Nanobody substitutions against an HPr domain-containing protein

The target is an HPr domain-containing protein from Eubacteriales: MPEAVAEELCVKFRNIDEIQGFAKAVNQFDGDVDLKQGRITIDAKSLLGICSMNIEEEMELQVFNGDAEELKELIKKFLV

The starting nanobody, numbered sequentially along its chain, is: QVQLVESGGGLVQAGGSLRLSCAASGFTLTNSAIRWYRQAPGKEREWVAAILGDDSKKYYADSVKGRFTISRDNAKNTVYLQMNSLKPEDTAVYYCNVVRLDPSGRLREYWGQGTQVTVSA

Modelled complex:
Amino acid sequence: MPEAVAEELCVKFRNIDEIQGFAKAVNQFDGDVDLKQGRITIDAKSLLGICSMNIEEEMELQVFNGDAEELKELIKKFLV
Amino acid sequence: QVQLVESGGGLVQAGGSLRLSCAASGFTLTNSAIRWYRQAPGKEREWVAAILGDDSKKYYADSVKGRFTISRDNAKNTVYLQMNSLKPEDTAVYYCNVVRLDPSGRLREYWGQGTQVTVSA
């Protein structure tokens, strides 16, 4: 499977409203996106999946099958 | 309305076991993320474990993996945290937390009052 990680992308959320906004933005992206936290990986398009994680801490974002710069623009306000 | 009530805490010796319960009322757990947190005196609150409402995915902090098991019983609308091989470091107030989609499609977060777990050496 291709893995296109052009640069290190990290996100952080101050509250659950930001998570809802983030998931909405990622769901507009025509590609596969994961979030990683330690050894845990979840689908970034899964709203409740994100909410299950340790949301007080940063999460690493990985992009597959899509244009990472397009995604970066969509989620710009959540980037660390 | 919406309530989360934790129970099952207490005093136990190191190596012992406890099972915590988090009973939900006013909503069903099926469309939610259920998390356990803990907070020891003078420390920041720590994420411990999580289960998605459909019970297909469970997550654990490294400090408890292999010792703690999260589960749920949909018929009782209750989430459990089975804590085995307890250590003094596990001493804390344990909180149940739920994030759910309400009928309008908006995320809501709820906390229980907490239950004390004390593990003696």
């Amino acid at each position: 499977m291709p893995e296109a990680v052009a640069e290190e992308l990290c996100v952080k959320f101050r509250n659950i409203d930001e998570i809802q906004g983030f998931a909405k933005a990622v769901n507009q992206f025509d590609g596969d996106v994961d979030l990683k936290q330690g050894r845990i990986t979840i689908d970034a398009k899964s709203l409740l999946g994100i909410c299950s994680m340790n949301i007080e801490e940063e999460m690493e974002l990985q992009v597959f099958n899509g244009d990472a710069e397009e995604l970066k623009e969509l989620i710009k306000k959540f980037l660390v | 309305q919406v309530q989360l009530v934790e129970s099952g805490g207490g005093l136990v010796q190191a190596g012992g076991s406890l099972r915590l319960s988090c009973a939900a009322s006013g909503f069903t757990l099926t469309n939610s993320a259920i998390r356990w947190y803990r907070q020891a005196p003078g420390k920041e609150r720590e994420w411990v474990a999580a289960i998605l409402g459909d019970d297909s995915k469970k997550y654990y902090a490294d400090s408890v993996k292999g010792r703690f098991t999260i589960s749920r019983d949909n018929a009782k609308n209750t989430v459990y945290l089975q804590m085995n091989s307890l250590k003094p470091e596990d001493t804390a107030v344990y909180y149940c937390n739920v994030v759910r989609l309400d009928p309008s499609g908006r995320l809501r977060e709820y906390w229980g009052q907490g239950t004390q777990v004390t593990v003696s050496a």

All structures and outcomes here are computed predictions, not measurements.

What is the impact of L107H, at a CDR3 leucine that contacts target Ile16, Gln20, Leu47 and Cys51? Predicted binding strength decreases. Histidine keeps a backbone hydrogen bond to Gln20 and also bonds through its side chain, but packs only against Leu47. The polar gain probably cannot repay the lost hydrophobic contact.

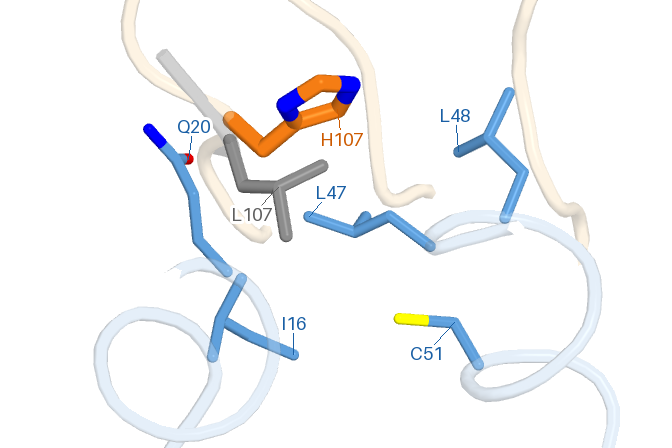
L107H, with the old side chain gray, the new one orange, and target Ile16, Gln20, Leu47 and Cys51 blue. The close-ups each come from a single predicted structure, whose polar contacts are dashed; the text follows the consensus of the predictions, so the two can differ.

Does L107F, at the same leucine, compromise binding relative to the baseline, still the starting design? Yes, it is predicted to do so severely. Phenylalanine reaches the same target residues but loses the backbone bond to Gln20, while binder Leu101 leaves target Leu47. The ring may be too bulky here.

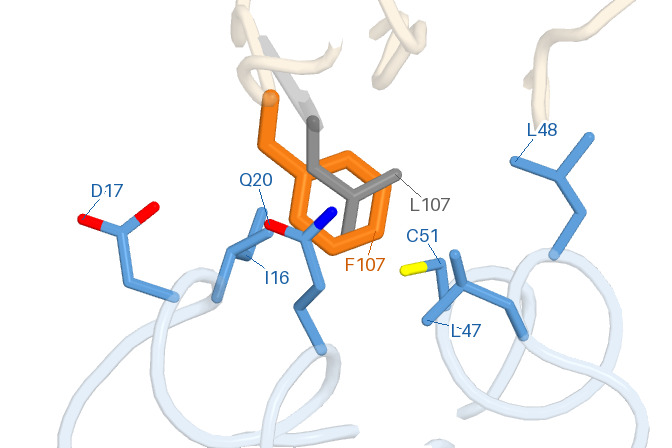
L107F beside target Ile16, Gln20, Leu47 and Cys51.

What happens to binding if S32L replaces a CDR1 serine that grazes target Leu48? Predicted binding falls sharply. Leucine finds no stable partner, and neighboring binder Ala33 loses target Cys51 and Ser52, suggesting that the larger side chain displaces the loop.

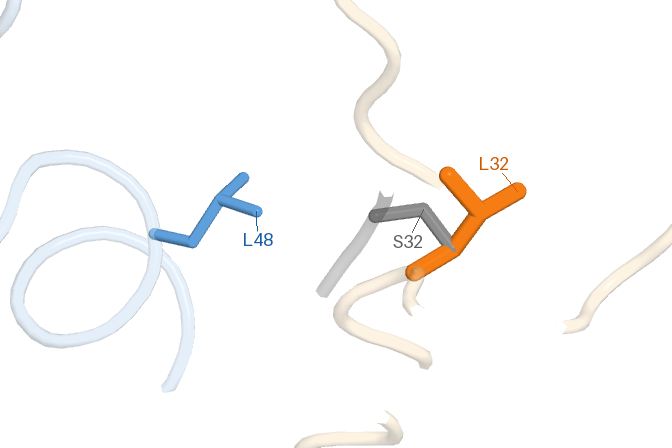
S32L beside target Leu48.

Does E109M, at a CDR3 glutamate in marginal contact with target Ile16, compromise recognition? No, predicted recognition improves, and this variant becomes the baseline. Methionine packs against Ile16, whose hydrocarbon side chain probably suits a flexible nonpolar neighbor better than a charged one.

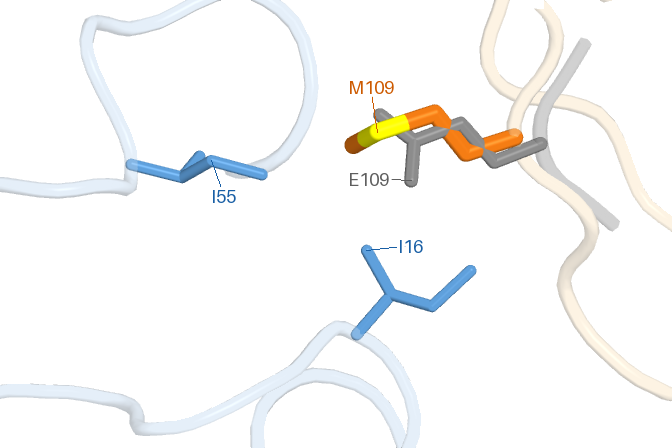
E109M beside target Ile16 and Ile55.

How does Y59L affect binding strength, given that this CDR2 tyrosine rests on target Ile40, Ile42 and Ser52? Predicted strength is essentially unaffected, so the baseline stays. Leucine trades target Ile42 for Met53 and keeps the other contacts, apparently an even hydrophobic exchange.

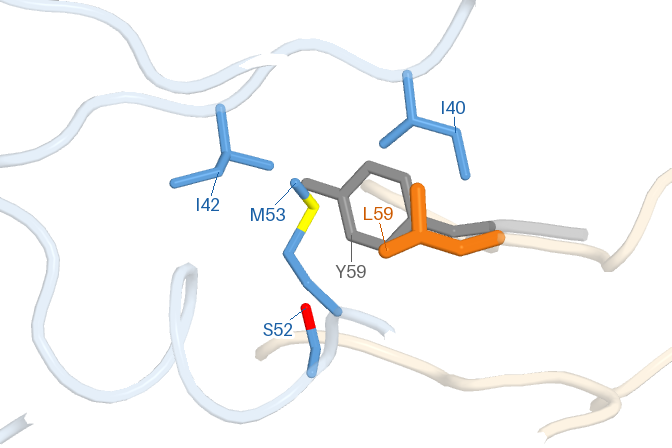
Y59L beside target Ile40, Ile42, Ser52 and Met53.

Does N31P, at a CDR1 asparagine that only brushes target Leu48, compromise binding? No, it is predicted to roughly match the baseline, and it is not kept. Proline makes equally faint contact, so this side chain probably contributes little.

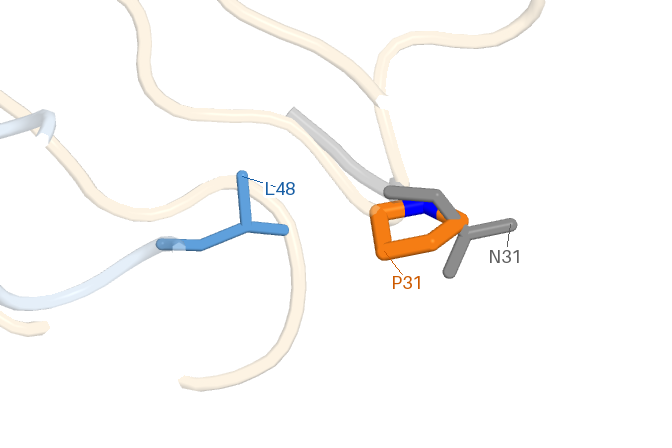
N31P beside target Leu48.

What happens if R106F replaces the CDR3 arginine that forms a salt bridge with target Asp17? Predicted binding stays about level, and arginine remains. Phenylalanine gives up the bridge and merely skims target Gln20. The charge pair may be worth little because water competes for both partners.

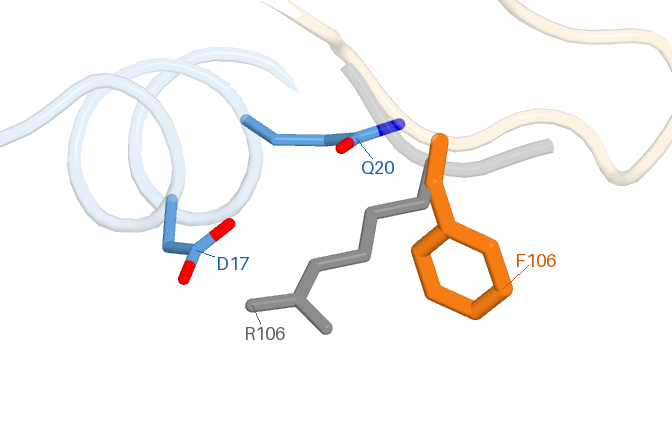
R106F beside target Asp17 and Gln20.

Does L52N, at a CDR2 leucine lying against target Leu48 and Gly49, compromise recognition? No, modelled recognition improves, and the substitution joins E109M in the baseline. Asparagine retains only the Leu48 contact, but binder Asp54 now packs there too. A polar residue may let this loop settle more favorably against the target helix.

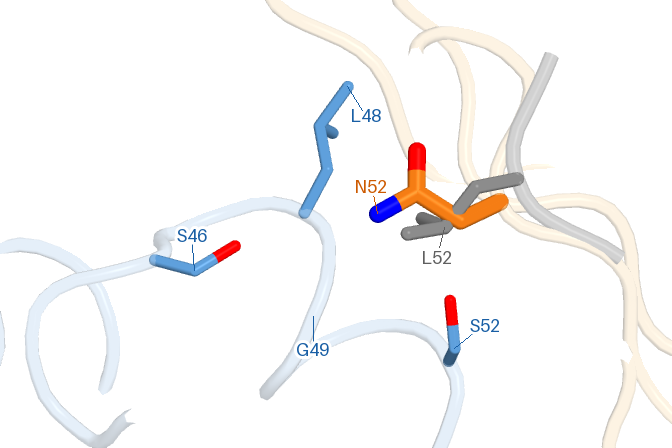
L52N beside target Ser46, Leu48, Gly49 and Ser52.

What is the impact of L107Y, at the CDR3 leucine nestled among target Ile16, Gln20, Leu47 and Cys51? Computed binding strength drops steeply. Tyrosine gains target Leu48 but loses Ile16 and Cys51, and binder Leu101, Gly105 and Met109 each lose an interaction. The large ring seems to unseat much of CDR3.

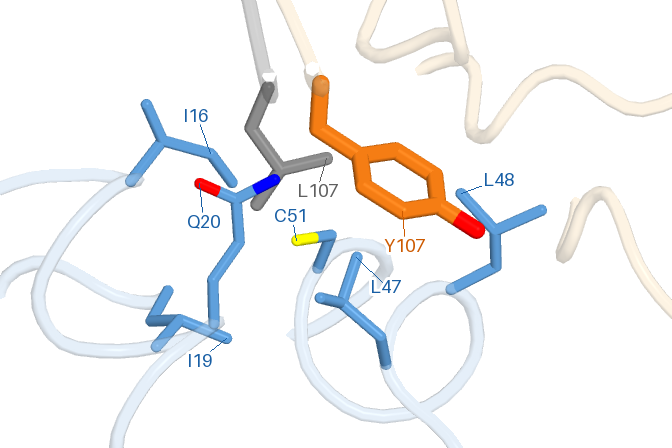
L107Y beside target Ile16, Gln20, Leu47, Leu48 and Cys51.

Does R106S, at the arginine paired with target Asp17, compromise binding? No, predicted binding is comparable, and the baseline is unchanged. Serine only brushes target Gln20; elsewhere, binder Asp62 regains a salt bridge to target Arg39, and binder Tyr37 loses a hydrogen bond to target Glu56. With such different replacements tolerated, the Asp17 bridge looks dispensable.

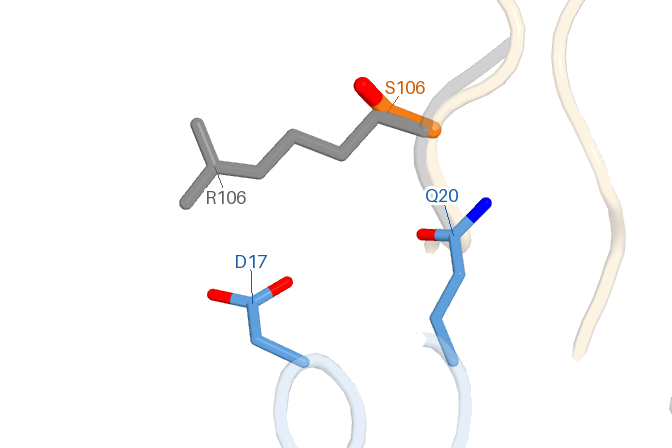
R106S beside target Asp17 and Gln20.

What happens when L101A shortens the CDR3 leucine that leans on target Leu47? Predicted binding decreases. Alanine makes no lasting contact, and binder Leu107 loses target Cys51. Leucine's reach probably both covers Leu47 and helps position the rest of the loop.

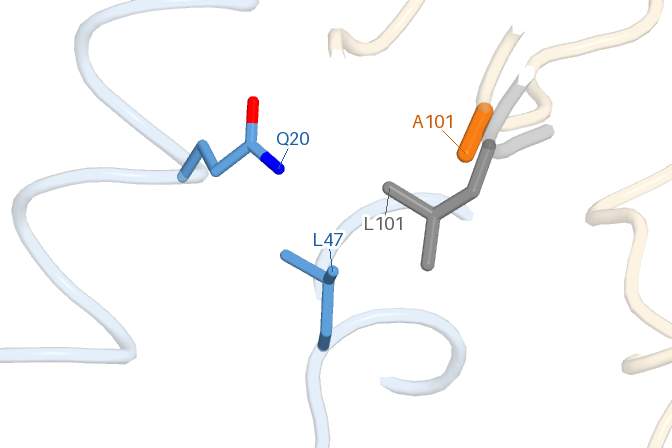
L101A beside target Gln20 and Leu47.

Does N52T, at the CDR2 asparagine now touching target Leu48, compromise recognition? Yes, predicted recognition suffers. Threonine scarcely reaches target Leu48 and Ser52, and binder Asp54 loses its packing against Leu48. Polarity alone seems insufficient, and asparagine's shape probably matters too.

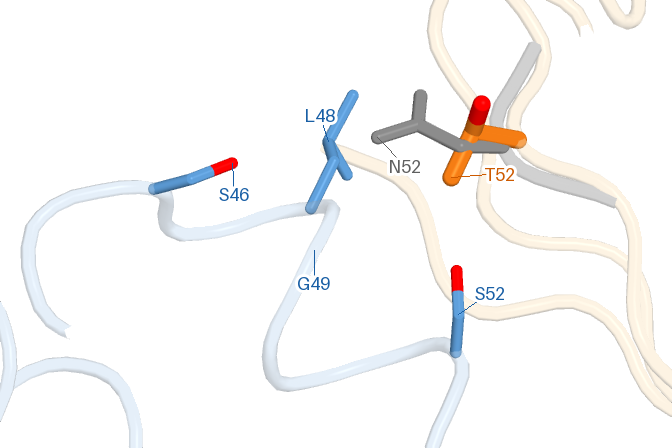
N52T beside target Ser46, Leu48, Gly49 and Ser52.

How does V99I, at a CDR3 valine touching target Cys51, affect binding strength? Predicted strength increases, and the substitution enters the baseline. Isoleucine keeps that contact, while binder Ala33 gains target Leu48 and binder Asn52 shifts from Leu48 to hydrogen-bond with the backbone of target Gly49. Some other contacts lapse, but the extra carbon may fill the space near Cys51 better.

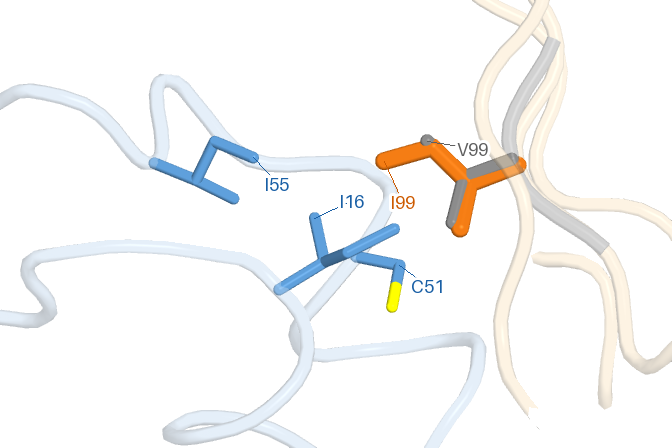
V99I beside target Ile16, Cys51 and Ile55.

Does L101Y, at the CDR3 leucine covering target Leu47, compromise recognition? Yes, modelled recognition is badly compromised. Tyrosine still meets Leu47, but binder Ala33 loses target Leu48 and binder Asn52 loses target Gly49. These shifts hardly explain so large an effect, though the site may need a side chain of about leucine's size.

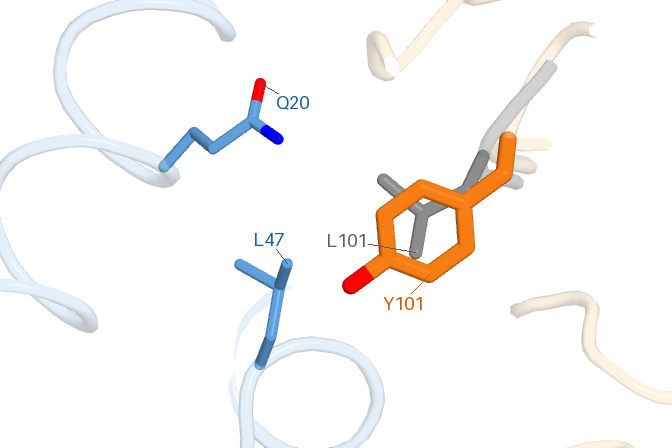
L101Y beside target Gln20 and Leu47.

In CDR2, Asp54 hydrogen-bonds to target Ser46 and the backbone of Leu47 and Leu48, and also packs against Leu48. What happens with D54V? Predicted binding falls sharply, and the nanobody can no longer be placed reliably, so its new contacts are unknown. Aspartate probably caps exposed backbone NH groups at the start of the target helix, which valine's side chain cannot do.

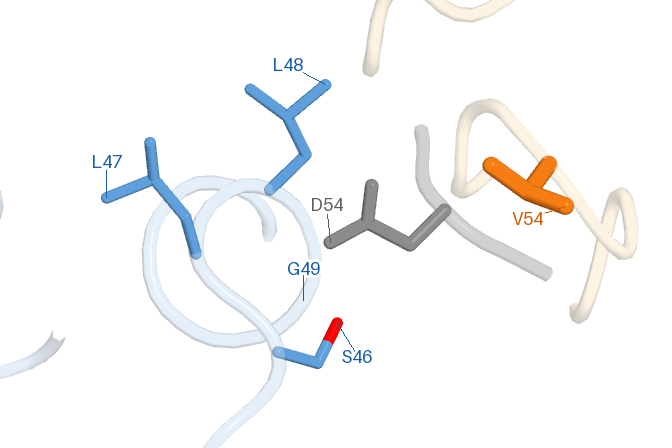
D54V, laid onto the earlier design's pose, beside target Ser46, Leu47, Leu48 and Gly49.

Does I51L, at a CDR2 isoleucine that grazes target Ser52, compromise binding? No, predicted binding is about equal to the baseline's, and isoleucine stays. Leucine is just as peripheral. Binder Asn52 moves from target Gly49 back to Leu48, suggesting that its bond to Gly49 is not essential.

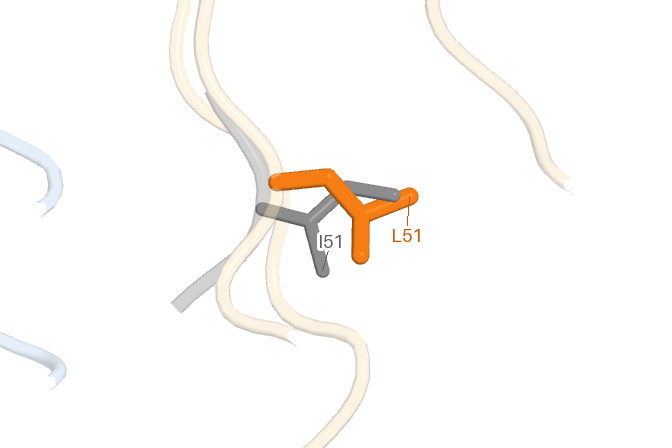
I51L, with no target residue close enough to be drawn.

What happens if R108N replaces a CDR3 arginine that lightly touches target Ile16? Expected binding holds roughly steady, and the variant is not adopted. Asparagine touches Ile16 just as lightly, so neither length nor positive charge appears important here.

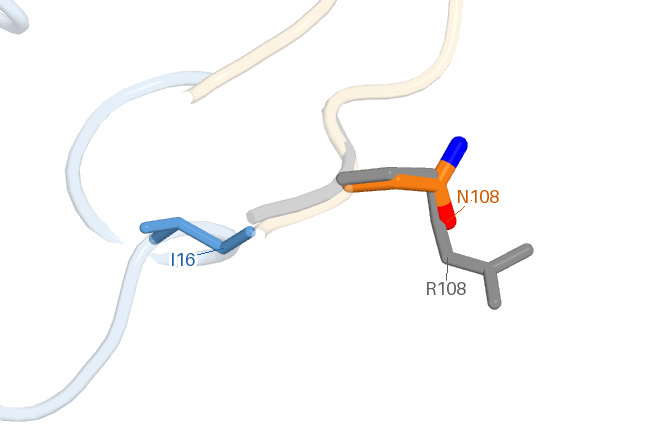
R108N beside target Ile16.

Does Y59R, at the CDR2 tyrosine now resting on target Ile40 and Ile42, compromise recognition? Yes, predicted recognition is far poorer. Arginine keeps Ile40 and hydrogen-bonds to target Ser52, but loses Ile42, while binder Trp47 loses Ile40. Since leucine is tolerated, the likely problem is a charge against this hydrophobic strand.

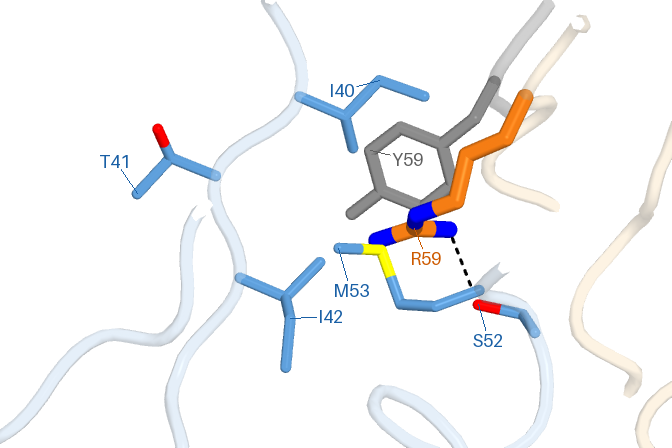
Y59R beside target Ile40, Ile42, Ser52 and Met53.

What is the impact of L107F on the current baseline, where the leucine still contacts target Ile16, Gln20, Leu47 and Cys51? Predicted binding strength again decreases greatly. Phenylalanine preserves the packing partners but once more forfeits the backbone bond to Gln20. The substitutions made since apparently create no room for a ring.

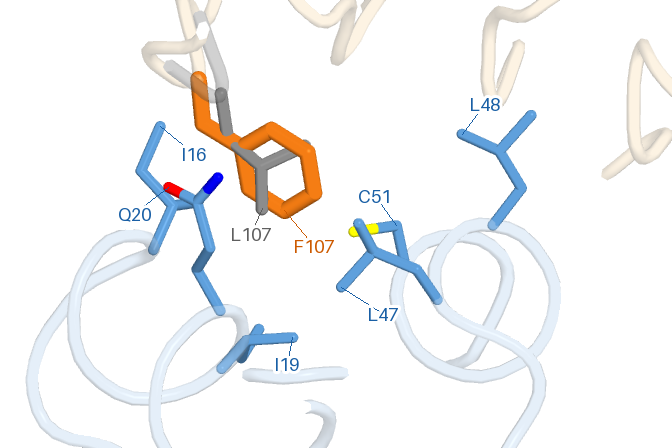
L107F beside target Ile16, Ile19, Gln20, Leu47 and Cys51.

The best design carries L52N/V99I/E109M and is predicted to bind far better than the start, with a confidently modelled interface: QVQLVESGGGLVQAGGSLRLSCAASGFTLTNSAIRWYRQAPGKEREWVAAINGDDSKKYYADSVKGRFTISRDNAKNTVYLQMNSLKPEDTAVYYCNVIRLDPSGRLRMYWGQGTQVTVSA

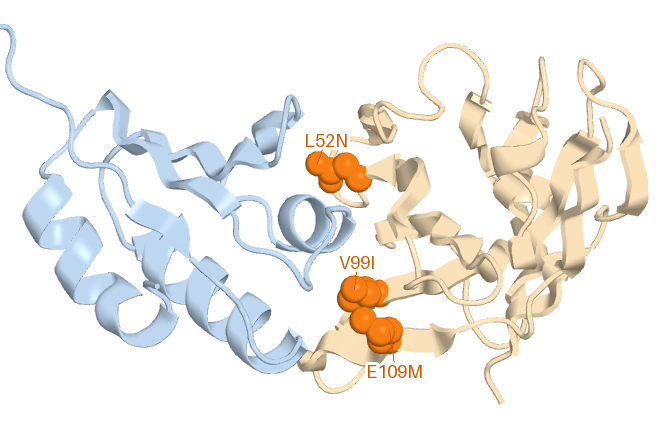
The whole final complex, with the target pale blue, the binder pale orange, and the L52N/V99I/E109M side chains as orange spheres.

Against this target, the predictions favor nonpolar, nonaromatic CDR3 side chains over the helical patch formed by target Ile16, Leu47 and Cys51. Binder Ile99, Leu101, Leu107 and Met109 fill that role, while the backbones of Gly105 and Leu107 hydrogen-bond to target Gln20. In CDR2, they favor Asp54 for its hydrogen bonds to target Ser46 and the adjoining backbone, asparagine over leucine or threonine at position 52, and tyrosine or leucine at position 59 against target Ile40. Binder Ala33, Arg35, Trp47 and Ala50 also contact the region around target Ser52, although no variant tests them.

Binder positions 31, 51, 106 and 108 tolerate the replacements tried. The predictions argue against rings at binder positions 101 and 107, shortening Leu101, a bulky leucine at 32, a positive charge at 59, and a hydrophobic replacement for Asp54.